Editing a minibinder against a Marinobacter chalcone isomerase domain-containing protein

The target is a chalcone isomerase domain-containing protein from Marinobacter, possibly a single domain of it.

Target sequence: MEGFRALAYALLVSLPSLGYSGTLVVSQDLALEYPEPELISHSSNMLILKYDDWVLSHQVVDGESMYSQVDLTGVTVEFIQSIFIPEKRSVLPNWLQVLAEERGREFGLPEGEVTSQKVGQFELLGTYSKQHRSGYLYVFDRAAIHHIVIQGTEERYQEVINHIRELTS

Starting binder sequence: EILKSLDFRELALLSIDILEDEEDLEIVDMESPYFYNNDESSRGYYVAETKDGDKYNFYIYYSDGDYSYDLEEI

Predicted complex (target, then binder):
Amino acid sequence: MEGFRALAYALLVSLPSLGYSGTLVVSQDLALEYPEPELISHSSNMLILKYDDWVLSHQVVDGESMYSQVDLTGVTVEFIQSIFIPEKRSVLPNWLQVLAEERGREFGLPEGEVTSQKVGQFELLGTYSKQHRSGYLYVFDRAAIHHIVIQGTEERYQEVINHIRELTS
Amino acid sequence: EILKSLDFRELALLSIDILEDEEDLEIVDMESPYFYNNDESSRGYYVAETKDGDKYNFYIYYSDGDYSYDLEEI
Repeated sequence: MEGFRALAYALLVSLPSLGYSGTLVVSQDLALEYPEPELISHSSNMLILKYDDWVLSHQVVDGESMYSQVDLTGVTVEFIQSIFIPEKRSVLPNWLQVLAEERGREFGLPEGEVTSQKVGQFELLGTYSKQHRSGYLYVFDRAAIHHIVIQGTEERYQEVINHIRELTS
Repeated sequence: EILKSLDFRELALLSIDILEDEEDLEIVDMESPYFYNNDESSRGYYVAETKDGDKYNFYIYYSDGDYSYDLEEI
């Protein structure tokens, strides 16, 4: 139904939708459907969509600059997976295990529930922190790691996950 | 918590709050041509557009919970 997808984008621009009227194409493989924001803040590598009571942001992860004074090039995927999946942590060097545990606590782990699922063929990992009122989400496509932060309710976090779609081509 | 410096997203959101709350502007679009931080401070330059179409240059410096800024209409 590729013609339907193209038609749906055109119709969504011209017709009311179920609370989502825009599509952010985040890569050749992935799109995120989002409601019309009140404010768009943008730069070359980060998009921030501000709504009345919540904020949605997106960036592409760069392992070289992800953390100050730490270069994760070559191990970025494994490191991020180890934040959410303790079994993957034990095979990392001790200093990366400590860093992964620290980042997990910043996301509200281990208390928060880990989201682990697929978007088409791509892995999605995340968690929602009630303490920080924020969801932290990573999506791994062929070319990039997408970091999505939802500052809002757990319901908003789940809705964003449900509106990430694989692009067929 | 009082941070010594802010990351890109944190400084952008602080800047929006300042423009809306202290300057009473309704911002609908903001571009970030420049951002820099280190362990001690953060600096940003934003081009902000209001709902009425007015544009502003906004410059901000943040360190350890304190900030200063300059705003000028384009």

Every structure and effect described here comes from comparing computed models, and none is measured.

1. As a result of three binder edits, R to I at position 9, E to V at 20 and M to T at 30, much predicted affinity is lost. In the baseline, R9 lies against target M46 and I48 and hydrogen bonds to Q151, E20 forms a salt bridge with target K50, and M30 pairs its backbone with target I40 and H42. The mutant has no reliable pose, plausibly because I9 and V20 cannot make those polar links.

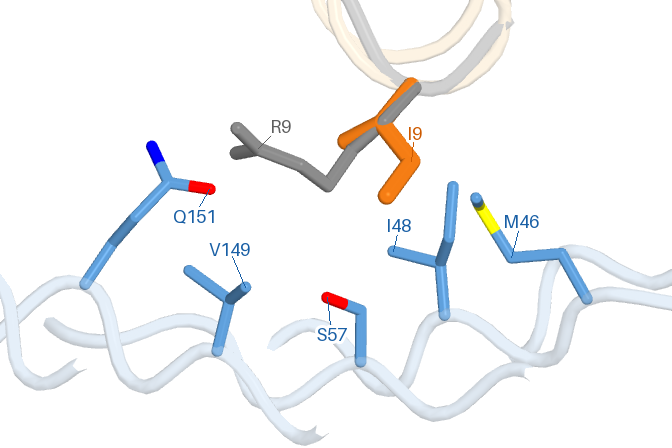
R to I at position 9, overlaid on the baseline pose near target M46, I48 and Q151, with the old side chain gray, the new one orange and target residues blue. These views use one predicted model apiece and draw its polar contacts as dashes; only those that persist from model to model count as bonds in the text.

2. Due to F to V at position 8, I to L at 16 and E to A at 31, the predicted interaction is badly undermined. In the baseline, F8 rests on target S43 and M46, I16 on L39 and K50, and E31 on H42. Shrinking or reshaping these side chains may loosen the fit, but the mutant's placement is too uncertain to tell.

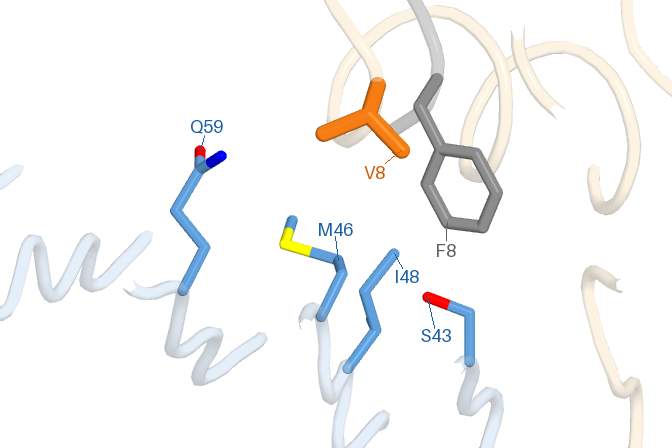
F to V at position 8, with target S43, M46 and I48.

3. The outcome of R to K at position 9, E to S at 20 and D to N at 29 is a large loss of predicted binding. Again no dependable pose emerges. K9 keeps the positive charge but lacks arginine's broad hydrogen-bonding tip, and S20 cannot form a salt bridge with target K50. The baseline's hydrogen bond from D29 to target H42 may also be affected.

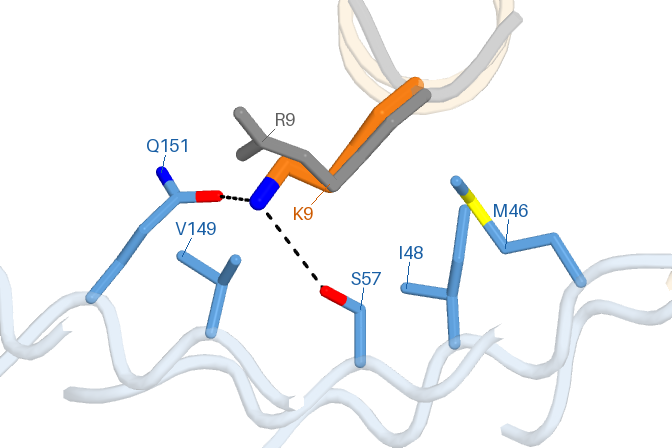
R to K at position 9, with target M46, I48 and Q151.

4. As a result of I to V at position 27 and M to L at 30, modelled affinity falls sharply. V27, in a binder loop, still touches target L39, and L30, in the first strand, keeps the backbone bonds to target I40 and H42 and the packing on S41. These unchanged contacts do not explain the loss.

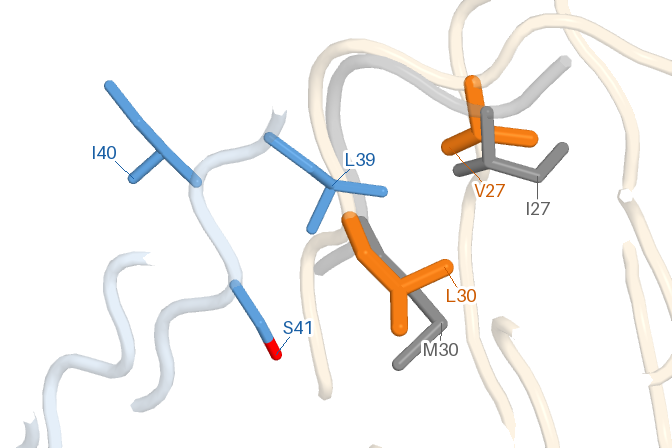
M to L at position 30 and I to V at 27, with target L39, I40 and S41.

5. Due to V to Y at position 28, D to L at 29 and M to N at 30, the computed interaction is undermined. This stretch of the baseline pairs with the target strand at I40 and H42. The mutant sits in a different pose, where none of the edited residues holds a steady contact. Side chains may therefore matter even where the hydrogen bonds come mostly from the backbone.

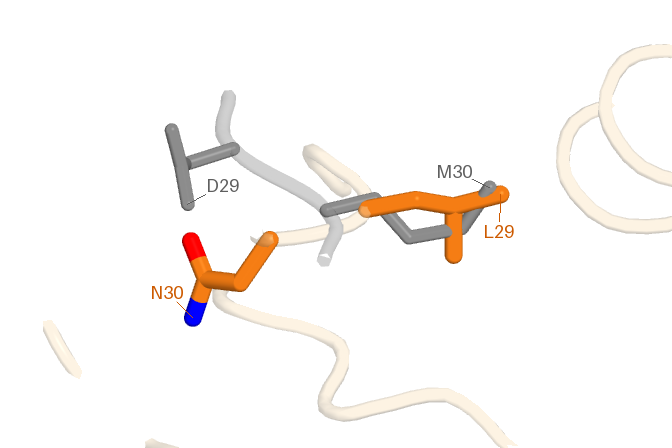
M to N at position 30 and D to L at 29, with the baseline overlaid on the mutant's pose.

6. The outcome of F to L at position 8, L to Y at 13 and E to M at 20 is a steep drop in predicted binding. Y13 extends from target V55 to I48 and Q151, hydrogen bonding to the latter. However, L8 keeps target M46 but loses S43, M20 gives up the K50 salt bridge and only grazes L39, and binder R9 leaves target I48. The tyrosine's new contacts apparently do not offset these losses.

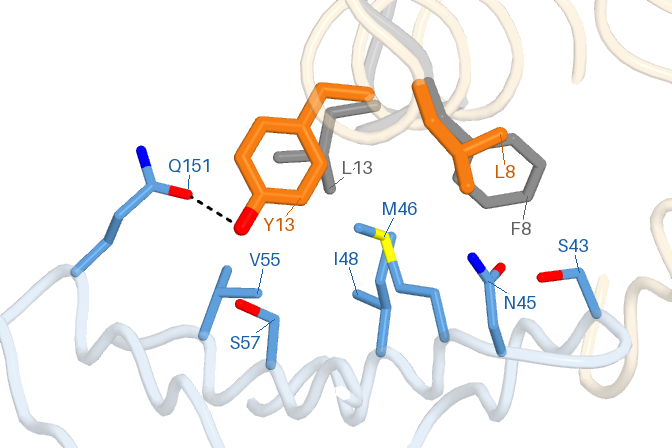
L to Y at position 13 and F to L at 8, with target M46, I48, V55 and Q151.

7. As a result of D to E at position 21, D to Y at 29 and S to T at 32, predicted affinity is lost. Position 21 stays clear of the target. Y29 retains a hydrogen bond to target H42 and adds packing on I40 and H42, while T32 preserves the backbone bond to H42. Nothing in these contacts accounts for the decline.

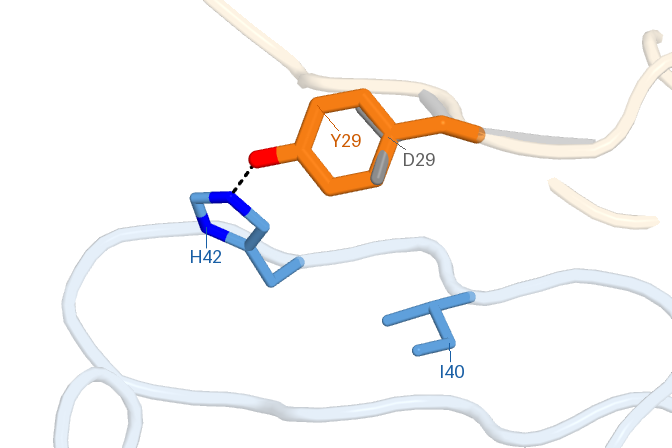
D to Y at position 29, with target I40 and H42.

8. With F to Y at position 8, V to Y at 28 and E to N at 31, the modelled interaction is essentially undisturbed. Y8 keeps target S43 and M46 and also reaches I48. Y28 maintains the backbone bond to target I40, and N31 adds a hydrogen bond to H42 while still lying against it. The edits seem tolerated together, but bring no clear benefit and are not carried forward.

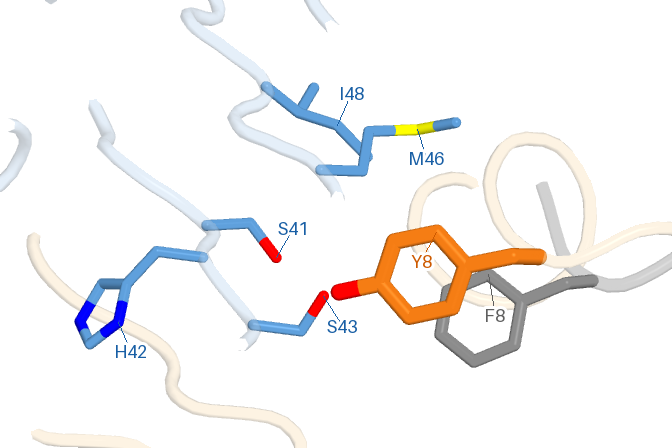
F to Y at position 8, with target S43, M46 and I48.

9. The outcome of F to A at position 8, R to L at 9 and L to E at 13 is a major loss of expected binding. These helix positions normally cover target S43, M46, I48 and V55, with R9 bonding to Q151. The pose changes, and none of them stays in steady contact. Removing bulk and bringing a charge toward nonpolar V55 probably spoils the helix's fit.

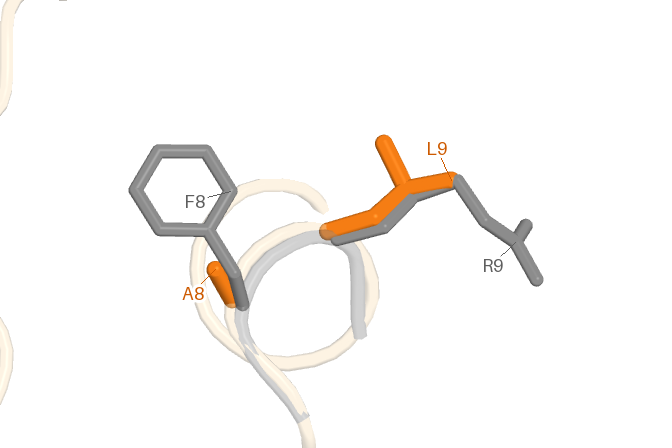
R to L at position 9 and F to A at 8, with the baseline overlaid on the mutant's pose.

10. As a result of R to V at position 9, E to M at 20 and M to G at 30, predicted affinity drops greatly. The mutant cannot be placed with confidence. V9 and M20 lack the groups that bond to target Q151 and K50, and flexible glycine may weaken the strand that pairs with target I40 and H42.

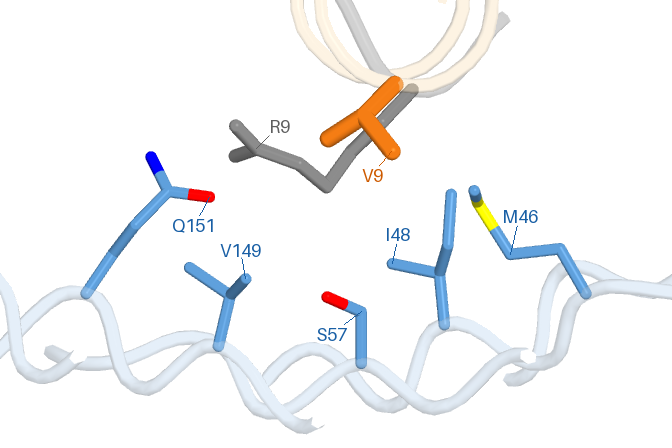
R to V at position 9, overlaid on the baseline pose near target M46, I48 and Q151.

11. Due to R to I at position 9 and M to L at 30, the computed interaction is severely undermined. No trustworthy pose appears, even though binder E20 is retained. L30 is compatible with strand pairing in mutant 4, so losing the arginine's reach to target Q151 may be what unsettles the pose. Mutant 4 also fares poorly, however, so both edits may be costly.

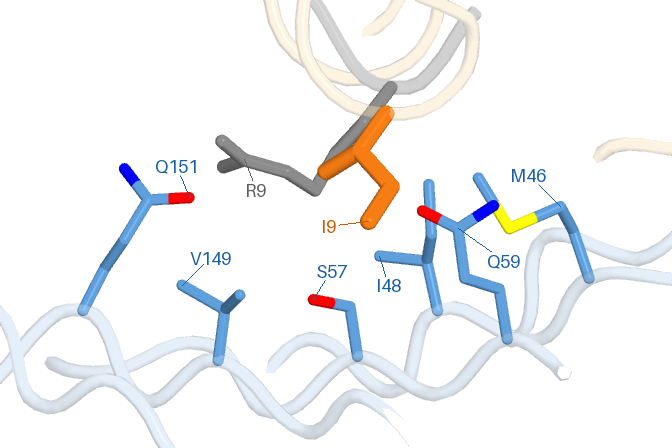
R to I at position 9, with target M46, I48 and Q151.

12. The outcome of L to M at position 19 and D to G at 24 is a gain in predicted binding. Neither the helix position, 19, nor the loop position, 24, has steady contact with the target before or after. The benefit may be indirect, perhaps from glycine easing a turn, but the contacts cannot say. This mutant becomes the baseline.

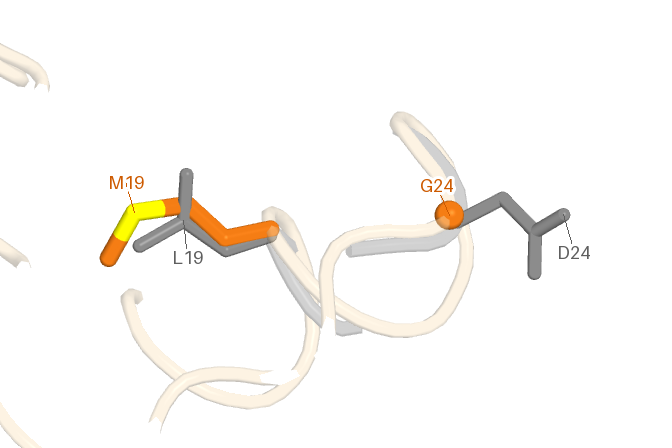
L to M at position 19 and D to G at 24, with no target residue near enough to draw.

13. As a result of F to E at position 8, E to D at 26 and S to T at 32, predicted affinity is gained. E8 still lies against target M46 and now hydrogen bonds to S43, whose hydroxyl suits a carboxylate partner. T32 keeps its backbone bond to target H42 and adds packing on S43, while D26 remains off the interface. Elsewhere, binder R9 gains target S57, and binder D29 loses its hydrogen bond to H42. The closer fit around S43 may help, though no edit is isolated and T32 also appears in the weaker mutant 7. All three edits join the baseline.

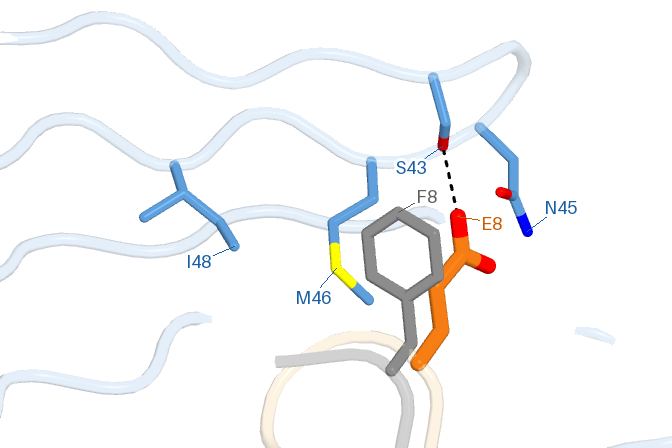
F to E at position 8, with target S43, N45, M46 and I48.

14. Due to D to N at position 29 and M to W at 30, the predicted interaction is strongly undermined. N29, like D29, only brushes target L39, I40 and H42. W30 keeps the backbone bonds and the contact with target S41, but binder R9 loses target S57. The bulky ring may shift the helix, although so small a change in contacts hardly explains the loss.

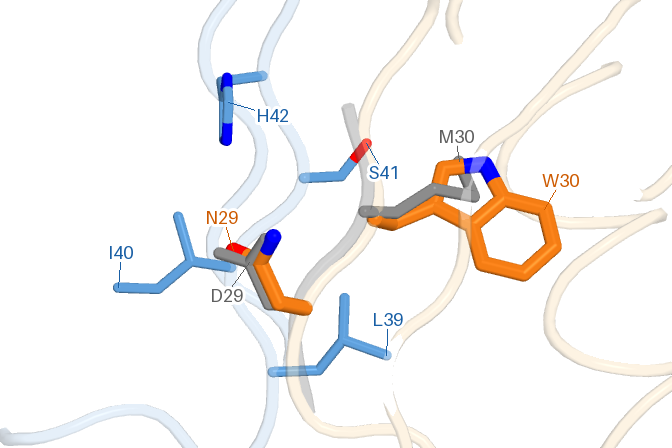
M to W at position 30 and D to N at 29, with target L39, I40, S41 and H42.

15. The outcome of L to F at position 13, I to V at 16 and D to G at 17 is a large loss of modelled binding. F13 spreads from target V55 to I48 and Q151, and binder T32 gains a hydrogen bond to the backbone of target H42. Meanwhile V16 keeps target L39 but loses K50, and G17 gives up a faint contact with K50. Thinner packing around K50, a helix loosened by glycine or crowding by the ring could each contribute.

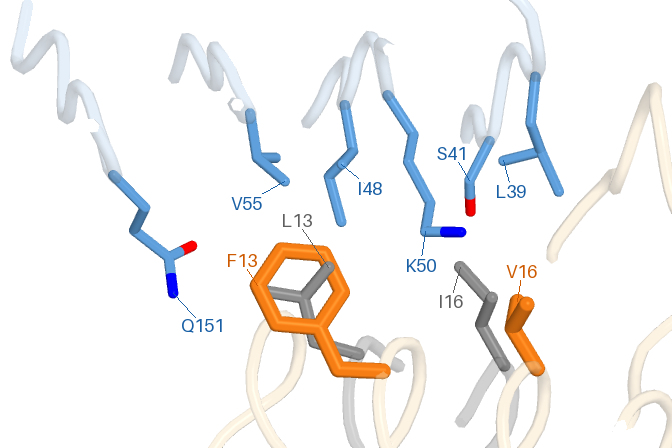
L to F at position 13 and I to V at 16, with target L39, I48, K50 and V55.

The best design is mutant 13, which differs from the start by E8, M19, G24, D26 and T32. Its interface is modelled with confidence, and its predicted binding is far better than the starting binder's.

Final binder sequence: EILKSLDERELALLSIDIMEDEEGLDIVDMETPYFYNNDESSRGYYVAETKDGDKYNFYIYYSDGDYSYDLEEI

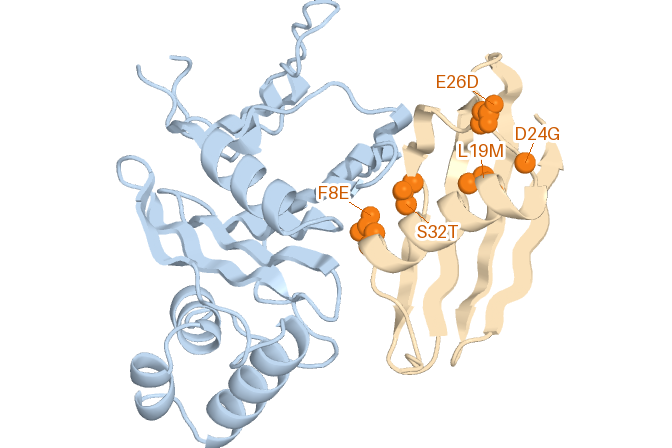
The final complex, with the target pale blue, the binder pale orange and side chains that differ from the start as orange spheres.

The predictions favor a binder that lays a strand and a helix against this target's sheet. In the strand, V28, M30 and T32 pair through their backbones with target I40 and H42, supported by I27 on target L39, M30 on S41 and E31 on H42. Position 30 appears to prefer unbranched, flexible methionine, while 28 and 31 tolerate some change and the hydrogen bond from 29 seems dispensable.

In the helix, the models favor a long, hydrogen-bonding R9 that lies over target M46, S57 and V149 and reaches Q151. They also favor medium-sized aliphatic side chains, L13 on target V55 and I16 on L39 and K50, and an acidic E20 opposite K50. Position 8 does best in designs where it engages both target S43 and M46, through glutamate or an aromatic ring.

The predictions argue against replacing R9, M30 or E20, putting a small aliphatic residue at 8, or placing a ring or charge at 13. Each of these is tested only alongside other edits, so its individual cost is uncertain. Extra contacts alone do not ensure better predicted binding, and positions away from the interface can improve it.